Side-chain edits in a minibinder against NusB

The target was NusB, a transcription antitermination protein, from a Gammaproteobacteria bacterium. Its binding site combined a helical face bearing aromatic and other nonpolar side chains with an arginine-rich patch near the N terminus and a neighboring glycine-containing loop.

Target sequence: MTSPRNRARRLALQALYQWIMSENDPREIAKQLREDAGGRIDLDYFDRLFPAISESRSELQQHLEPVLDGRRLDPVEQAVIWLGTFELAGQPDVPYRVVIDESVELAKVFGATDSYKYVNAVLDKLAPRLRGDEAAAG

Starting binder, 68 residues: MKSELELEYEKYLKIEEKYTLLQMKSKVSKSIDKRIPEIIKKLQAKLDELEDLIEEERKERKAKGEPQ

All structures and outcomes here were computed, so gains and losses reflect predictions rather than measured binding.

In the starting model, the binder's first helix laid T20, L21, M24 and V28 across target Q14, Y17, M21 and F110. Its second helix presented D48, E51 and D52 to target R7 and R40, while binder Y9 and I54 met target M1. Each trial was built on and compared with the reference, the best design up to that point.

1. I54V made no appreciable difference to the prediction. On the binder's second helix, valine still rested against target M1 despite being one carbon smaller. Elsewhere, binder T20 gained a hydrogen bond to target R10, while binder E17 and E51 lost their salt bridges to target R10 and R40, respectively. The starting design remained the reference.

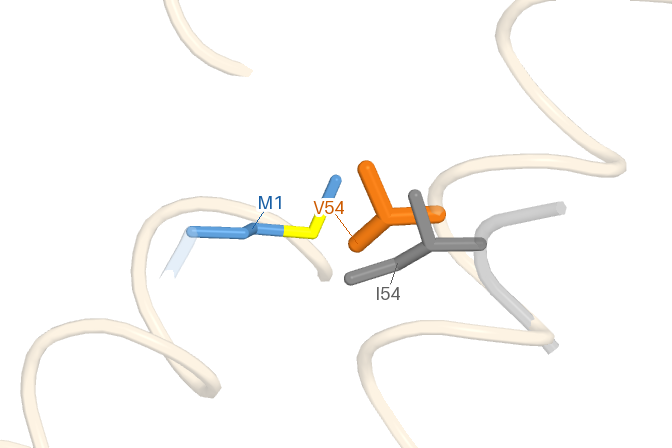
I54V beside target M1, with the old side chain in gray, the new one in orange and the target in blue. Here and below, any dashes link polar atoms that lie close in one sampled model; the text follows the consensus of the predictions, so the two can differ.

2. M24L brought a predicted loss and was dropped. Methionine on the first helix had reached target Q14, Y17 and F110. Leucine kept Q14 and Y17 but missed F110, and a new contact between binder K27 and target Q18 did not compensate. The longer, unbranched methionine probably fitted this aromatic surface better.

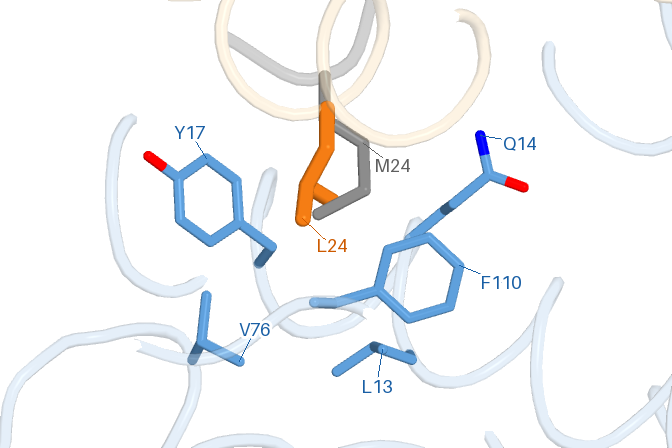
M24L among target L13, Q14, Y17, V76 and F110.

3. T20I gave a predicted gain and entered the reference. Both side chains lay against target Q14 and F110 from the first helix, but isoleucine offered more hydrocarbon and no hydroxyl, plausibly a better match for the phenylalanine ring. The surroundings shifted too: binder E16 formed a salt bridge with target R7 as binder D48 lost its own, binder K27 met target Q18, and binder M24 left target F110.

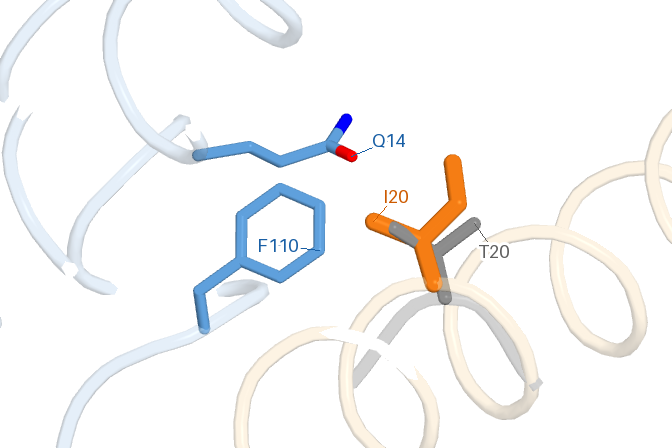
T20I with target Q14 and F110.

4. With I54H came a predicted loss, so isoleucine stayed. Histidine still contacted target M1, and the contacts alone did not explain the result. Since valine had been tolerated here, a reasonable inference is that the target's methionine suited an aliphatic neighbor better than a polar ring.

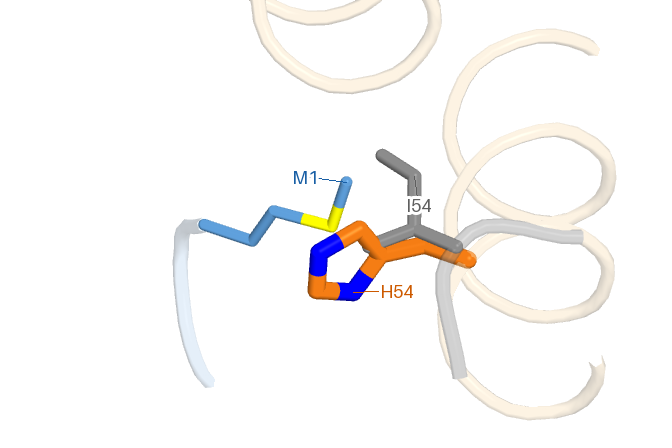
I54H next to target M1.

5. V28M left the prediction about level and was not adopted. Valine on the first helix had touched both Y17 and M21 of the target, whereas methionine kept only M21. The longer chain found no new partner, although losing the tyrosine contact carried no evident cost.

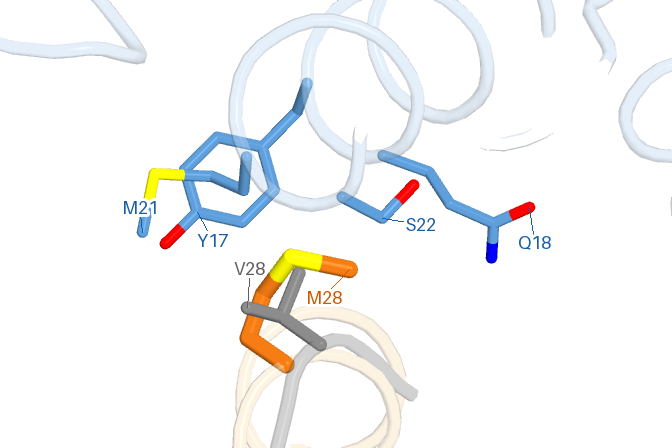
V28M near target Y17, Q18, M21 and S22.

6. K41Q was essentially neutral, and the reference stood. Lysine on the second helix had lain along target D36 and A37 and donated a hydrogen bond to the backbone of target E35. Glutamine bonded to the backbone of target D36 instead, apparently an adequate substitute at this edge of the site.

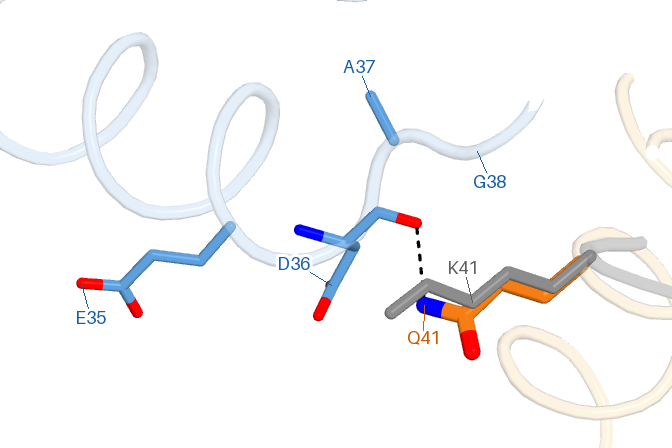
K41Q alongside target E35, D36, A37 and G38.

7. L47E caused a large predicted loss and was rejected. Leucine on the second helix had only grazed target R7, yet the glutamate variant could not be placed on the target with confidence. Leucine may have supported the packing of the binder's own helices, a job that a charged side chain would do poorly even with target arginines nearby.

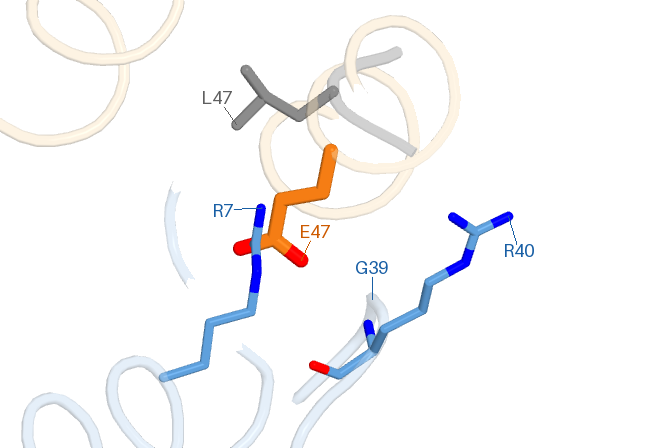
L47E laid onto the earlier design's pose, with target R7, G39 and R40.

8. K41H produced neither a predicted gain nor a loss, and lysine was retained. Like glutamine, histidine replaced the lysine's contacts with a hydrogen bond to the backbone of target D36. Binder K27 also slipped away from target Q18. Similar results for such different polar side chains suggested that position 41 did not depend on a positive charge.

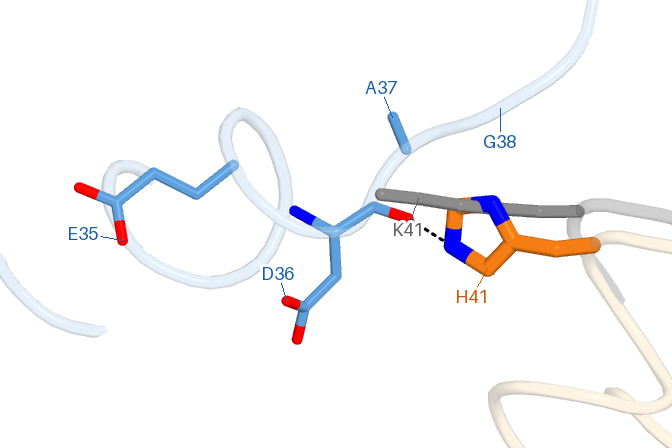
K41H alongside target E35, D36, A37 and G38.

9. Y9F led to a predicted loss and was set aside. Tyrosine on the first helix had leaned on target M1 and hydrogen-bonded to the backbone of target T2, but phenylalanine merely brushed T2. The hydroxyl therefore seemed to hold the ring against the target's N terminus. Binder E16 switched from target R7 to R10, and binder M24 and D48 regained target F110 and R7, respectively, without offsetting the loss.

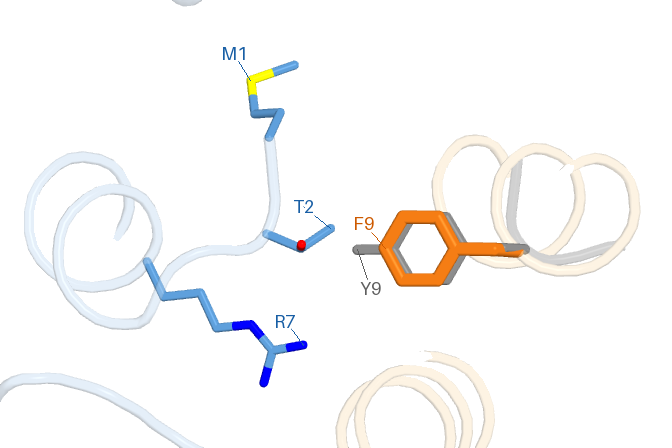
Y9F with target M1, T2 and R7.

10. D48Y yielded a predicted gain and was carried forward with T20I. In the reference, this second-helix aspartate had touched target G39 and R40 without forming a salt bridge. Tyrosine lay against target R7 and R40 and hydrogen-bonded to the R40 backbone, while its own backbone also bonded to R40. A broad ring can pack well against arginine side chains, which may have outweighed the lost hydrogen bonds from binder K41 and Q44 to the backbone of target E35 and G38.

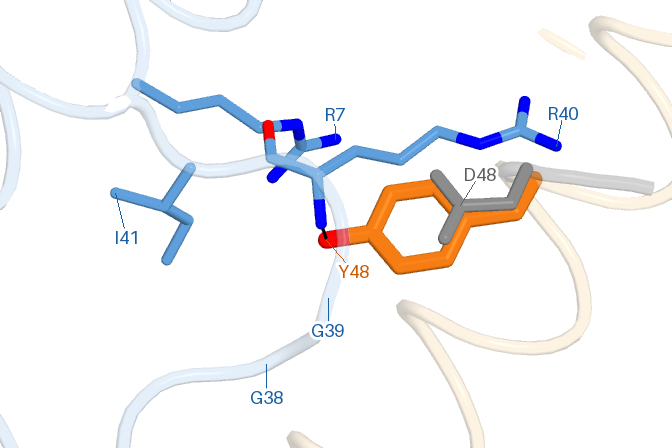
D48Y among target R7, G38, G39, R40 and I41.

11. Y48F changed the prediction little, leaving tyrosine in the reference. Phenylalanine contacted target G39 and R40 and kept the bond from its own backbone to R40, but gave up the target R7 contact and the hydroxyl's hydrogen bond. In contrast to binder position 9, the ring appeared to matter more here than the hydroxyl.

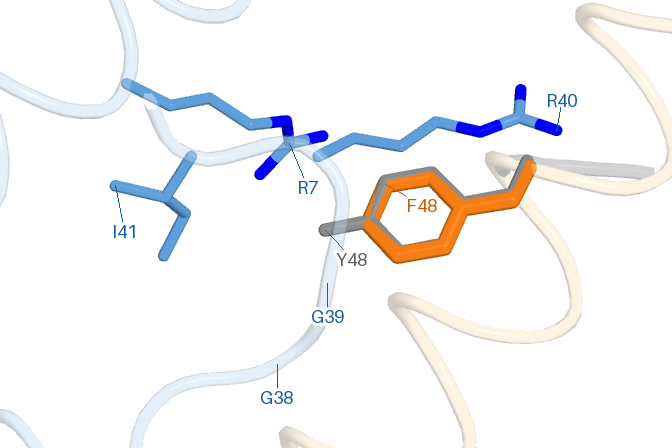
Y48F among target R7, G38, G39, R40 and I41.

12. K27L came out about even and was not kept. Leucine on the first helix rested against target Q18, as lysine had. In this reference, a hydrocarbon side chain seemed sufficient for that contact, with no advantage from removing the charge.

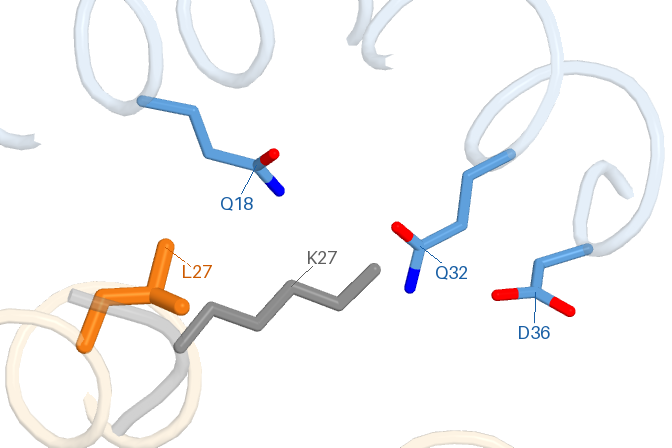
K27L near target Q18, Q32 and D36.

13. E56K had no clear predicted effect, so the reference was unchanged. Neither residue at this second-helix position made a lasting contact with the target. The charge reversal was probably too far from the interface to matter.

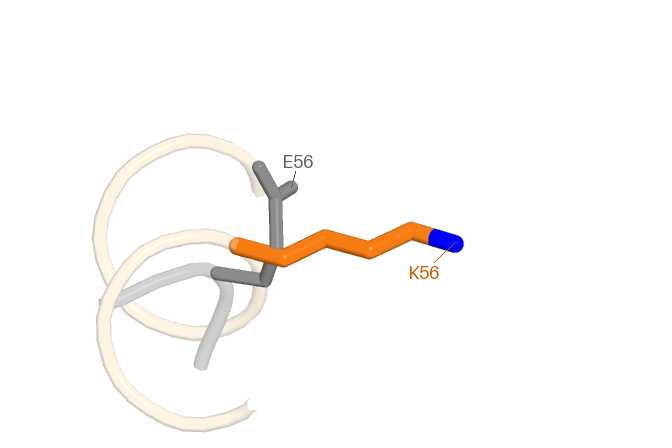
E56K, with no target residue close enough to be drawn.

14. After Q44L the prediction stood much as before, and glutamine stayed. It had made only glancing contact with target R7 and G38 from the second helix, and leucine only skimmed R7. Binder Y48 lost its contact with target R7, again without an evident penalty. The added hydrophobic surface apparently found little to cover.

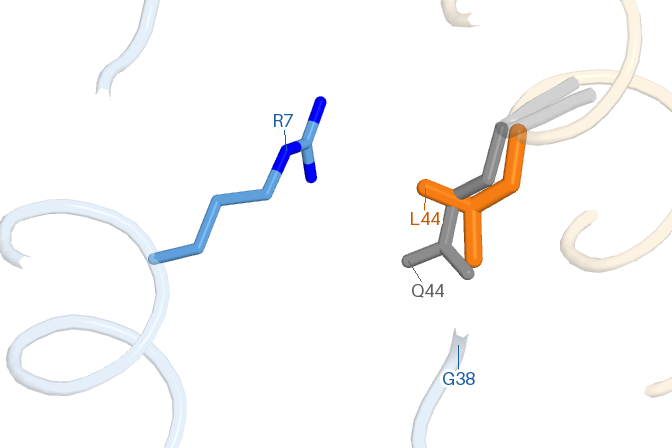
Q44L beside target R7 and G38.

15. E17R delivered a predicted gain and joined T20I + D48Y in the reference. Glutamate on the first helix had paired with target R10, whereas arginine formed a salt bridge with target E105 and kept the contact with target V109. Target R10 found other partners, as binder E16 moved over from target R7 and binder I20 settled against it. Binder Y9 also gained a hydrogen bond to target R7. The benefit plausibly came from engaging an acidic target residue while the basic ones stayed paired.

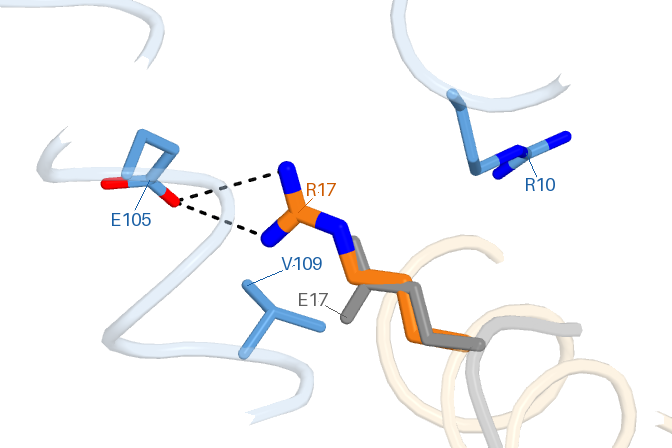
E17R with target R10, E105 and V109.

16. K27L, repeated on the updated reference, resulted in a large predicted loss and was discarded. Lysine had been only lightly in touch with target Q18 and L33, but no reliable binding arrangement emerged for the leucine variant. Those faint contacts did not explain the result. The same edit had been neutral in trial 12, before E17R, so its predicted effect appeared to depend on the rest of the sequence.

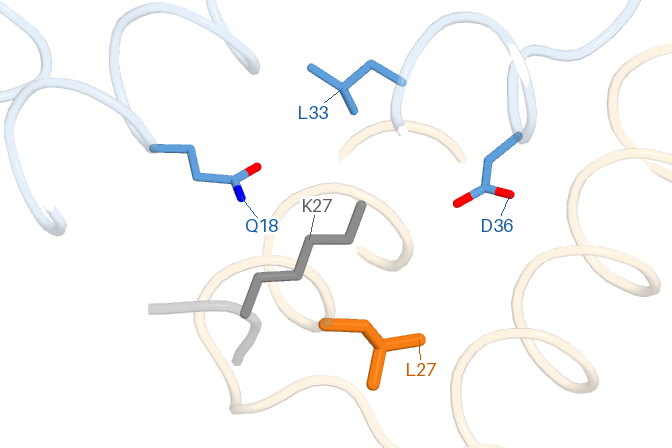
K27L laid onto the earlier design's pose, with target Q18, L33 and D36.

17. E51D registered a predicted loss and was not taken up. Glutamate on the second helix had lain against target M1 and formed salt bridges with target R7 and R40. Aspartate, with the same charge but one methylene fewer, scarcely reached any of them, and binder Y9 lost its hydrogen bond to target R7. The position evidently needed length as well as charge.

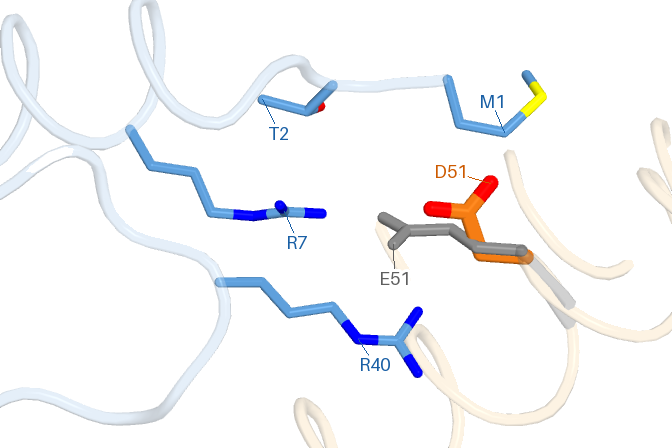
E51D among target M1, T2, R7 and R40.

The best design overall was T20I + D48Y + E17R, which showed a large predicted gain over the start and a confidently modelled interface.

Final binder sequence: MKSELELEYEKYLKIERKYILLQMKSKVSKSIDKRIPEIIKKLQAKLYELEDLIEEERKERKAKGEPQ

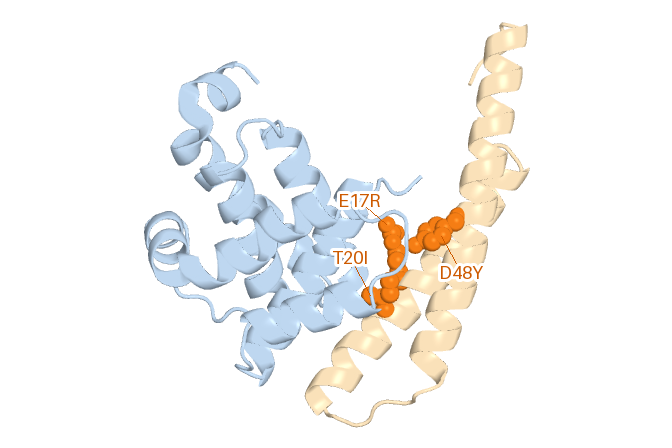
The whole final complex, with the target in pale blue, the binder in pale orange and the side chains that differ from the start as orange spheres.

On the binder's first helix, the predictions favored a nonpolar strip over target Q14, Y17, M21 and F110. Isoleucine did better than threonine at position 20, and methionine better than leucine at 24. Binder L21 and V28 completed the strip, and binder K25 hydrogen-bonded to target Y17, although positions 21 and 25 were never varied. Beside the strip, the preferred arrangement matched charges locally, with binder R17 facing target E105 and binder E16 facing target R10.

Around the target's N terminus and arginine patch, the predictions favored a tyrosine at binder position 9 to bond with the backbone of target T2, an aromatic ring at 48 against target R40, and a glutamate at 51 long enough to reach both target R7 and R40. Binder D52, also untested, paired with target R40. At binder position 54, isoleucine and valine served about equally against target M1.

The predictions argued against removing the hydroxyl of binder Y9, shortening E51 or placing histidine at 54. The edits tried at binder positions 28, 41, 44 and 56 made little difference. The largest predicted losses came from L47E and, once R17 was present, K27L, both at residues that hardly met the target. The predictions thus favored keeping binder L47 and K27, and rechecking any tolerated edit after the surrounding sequence had changed.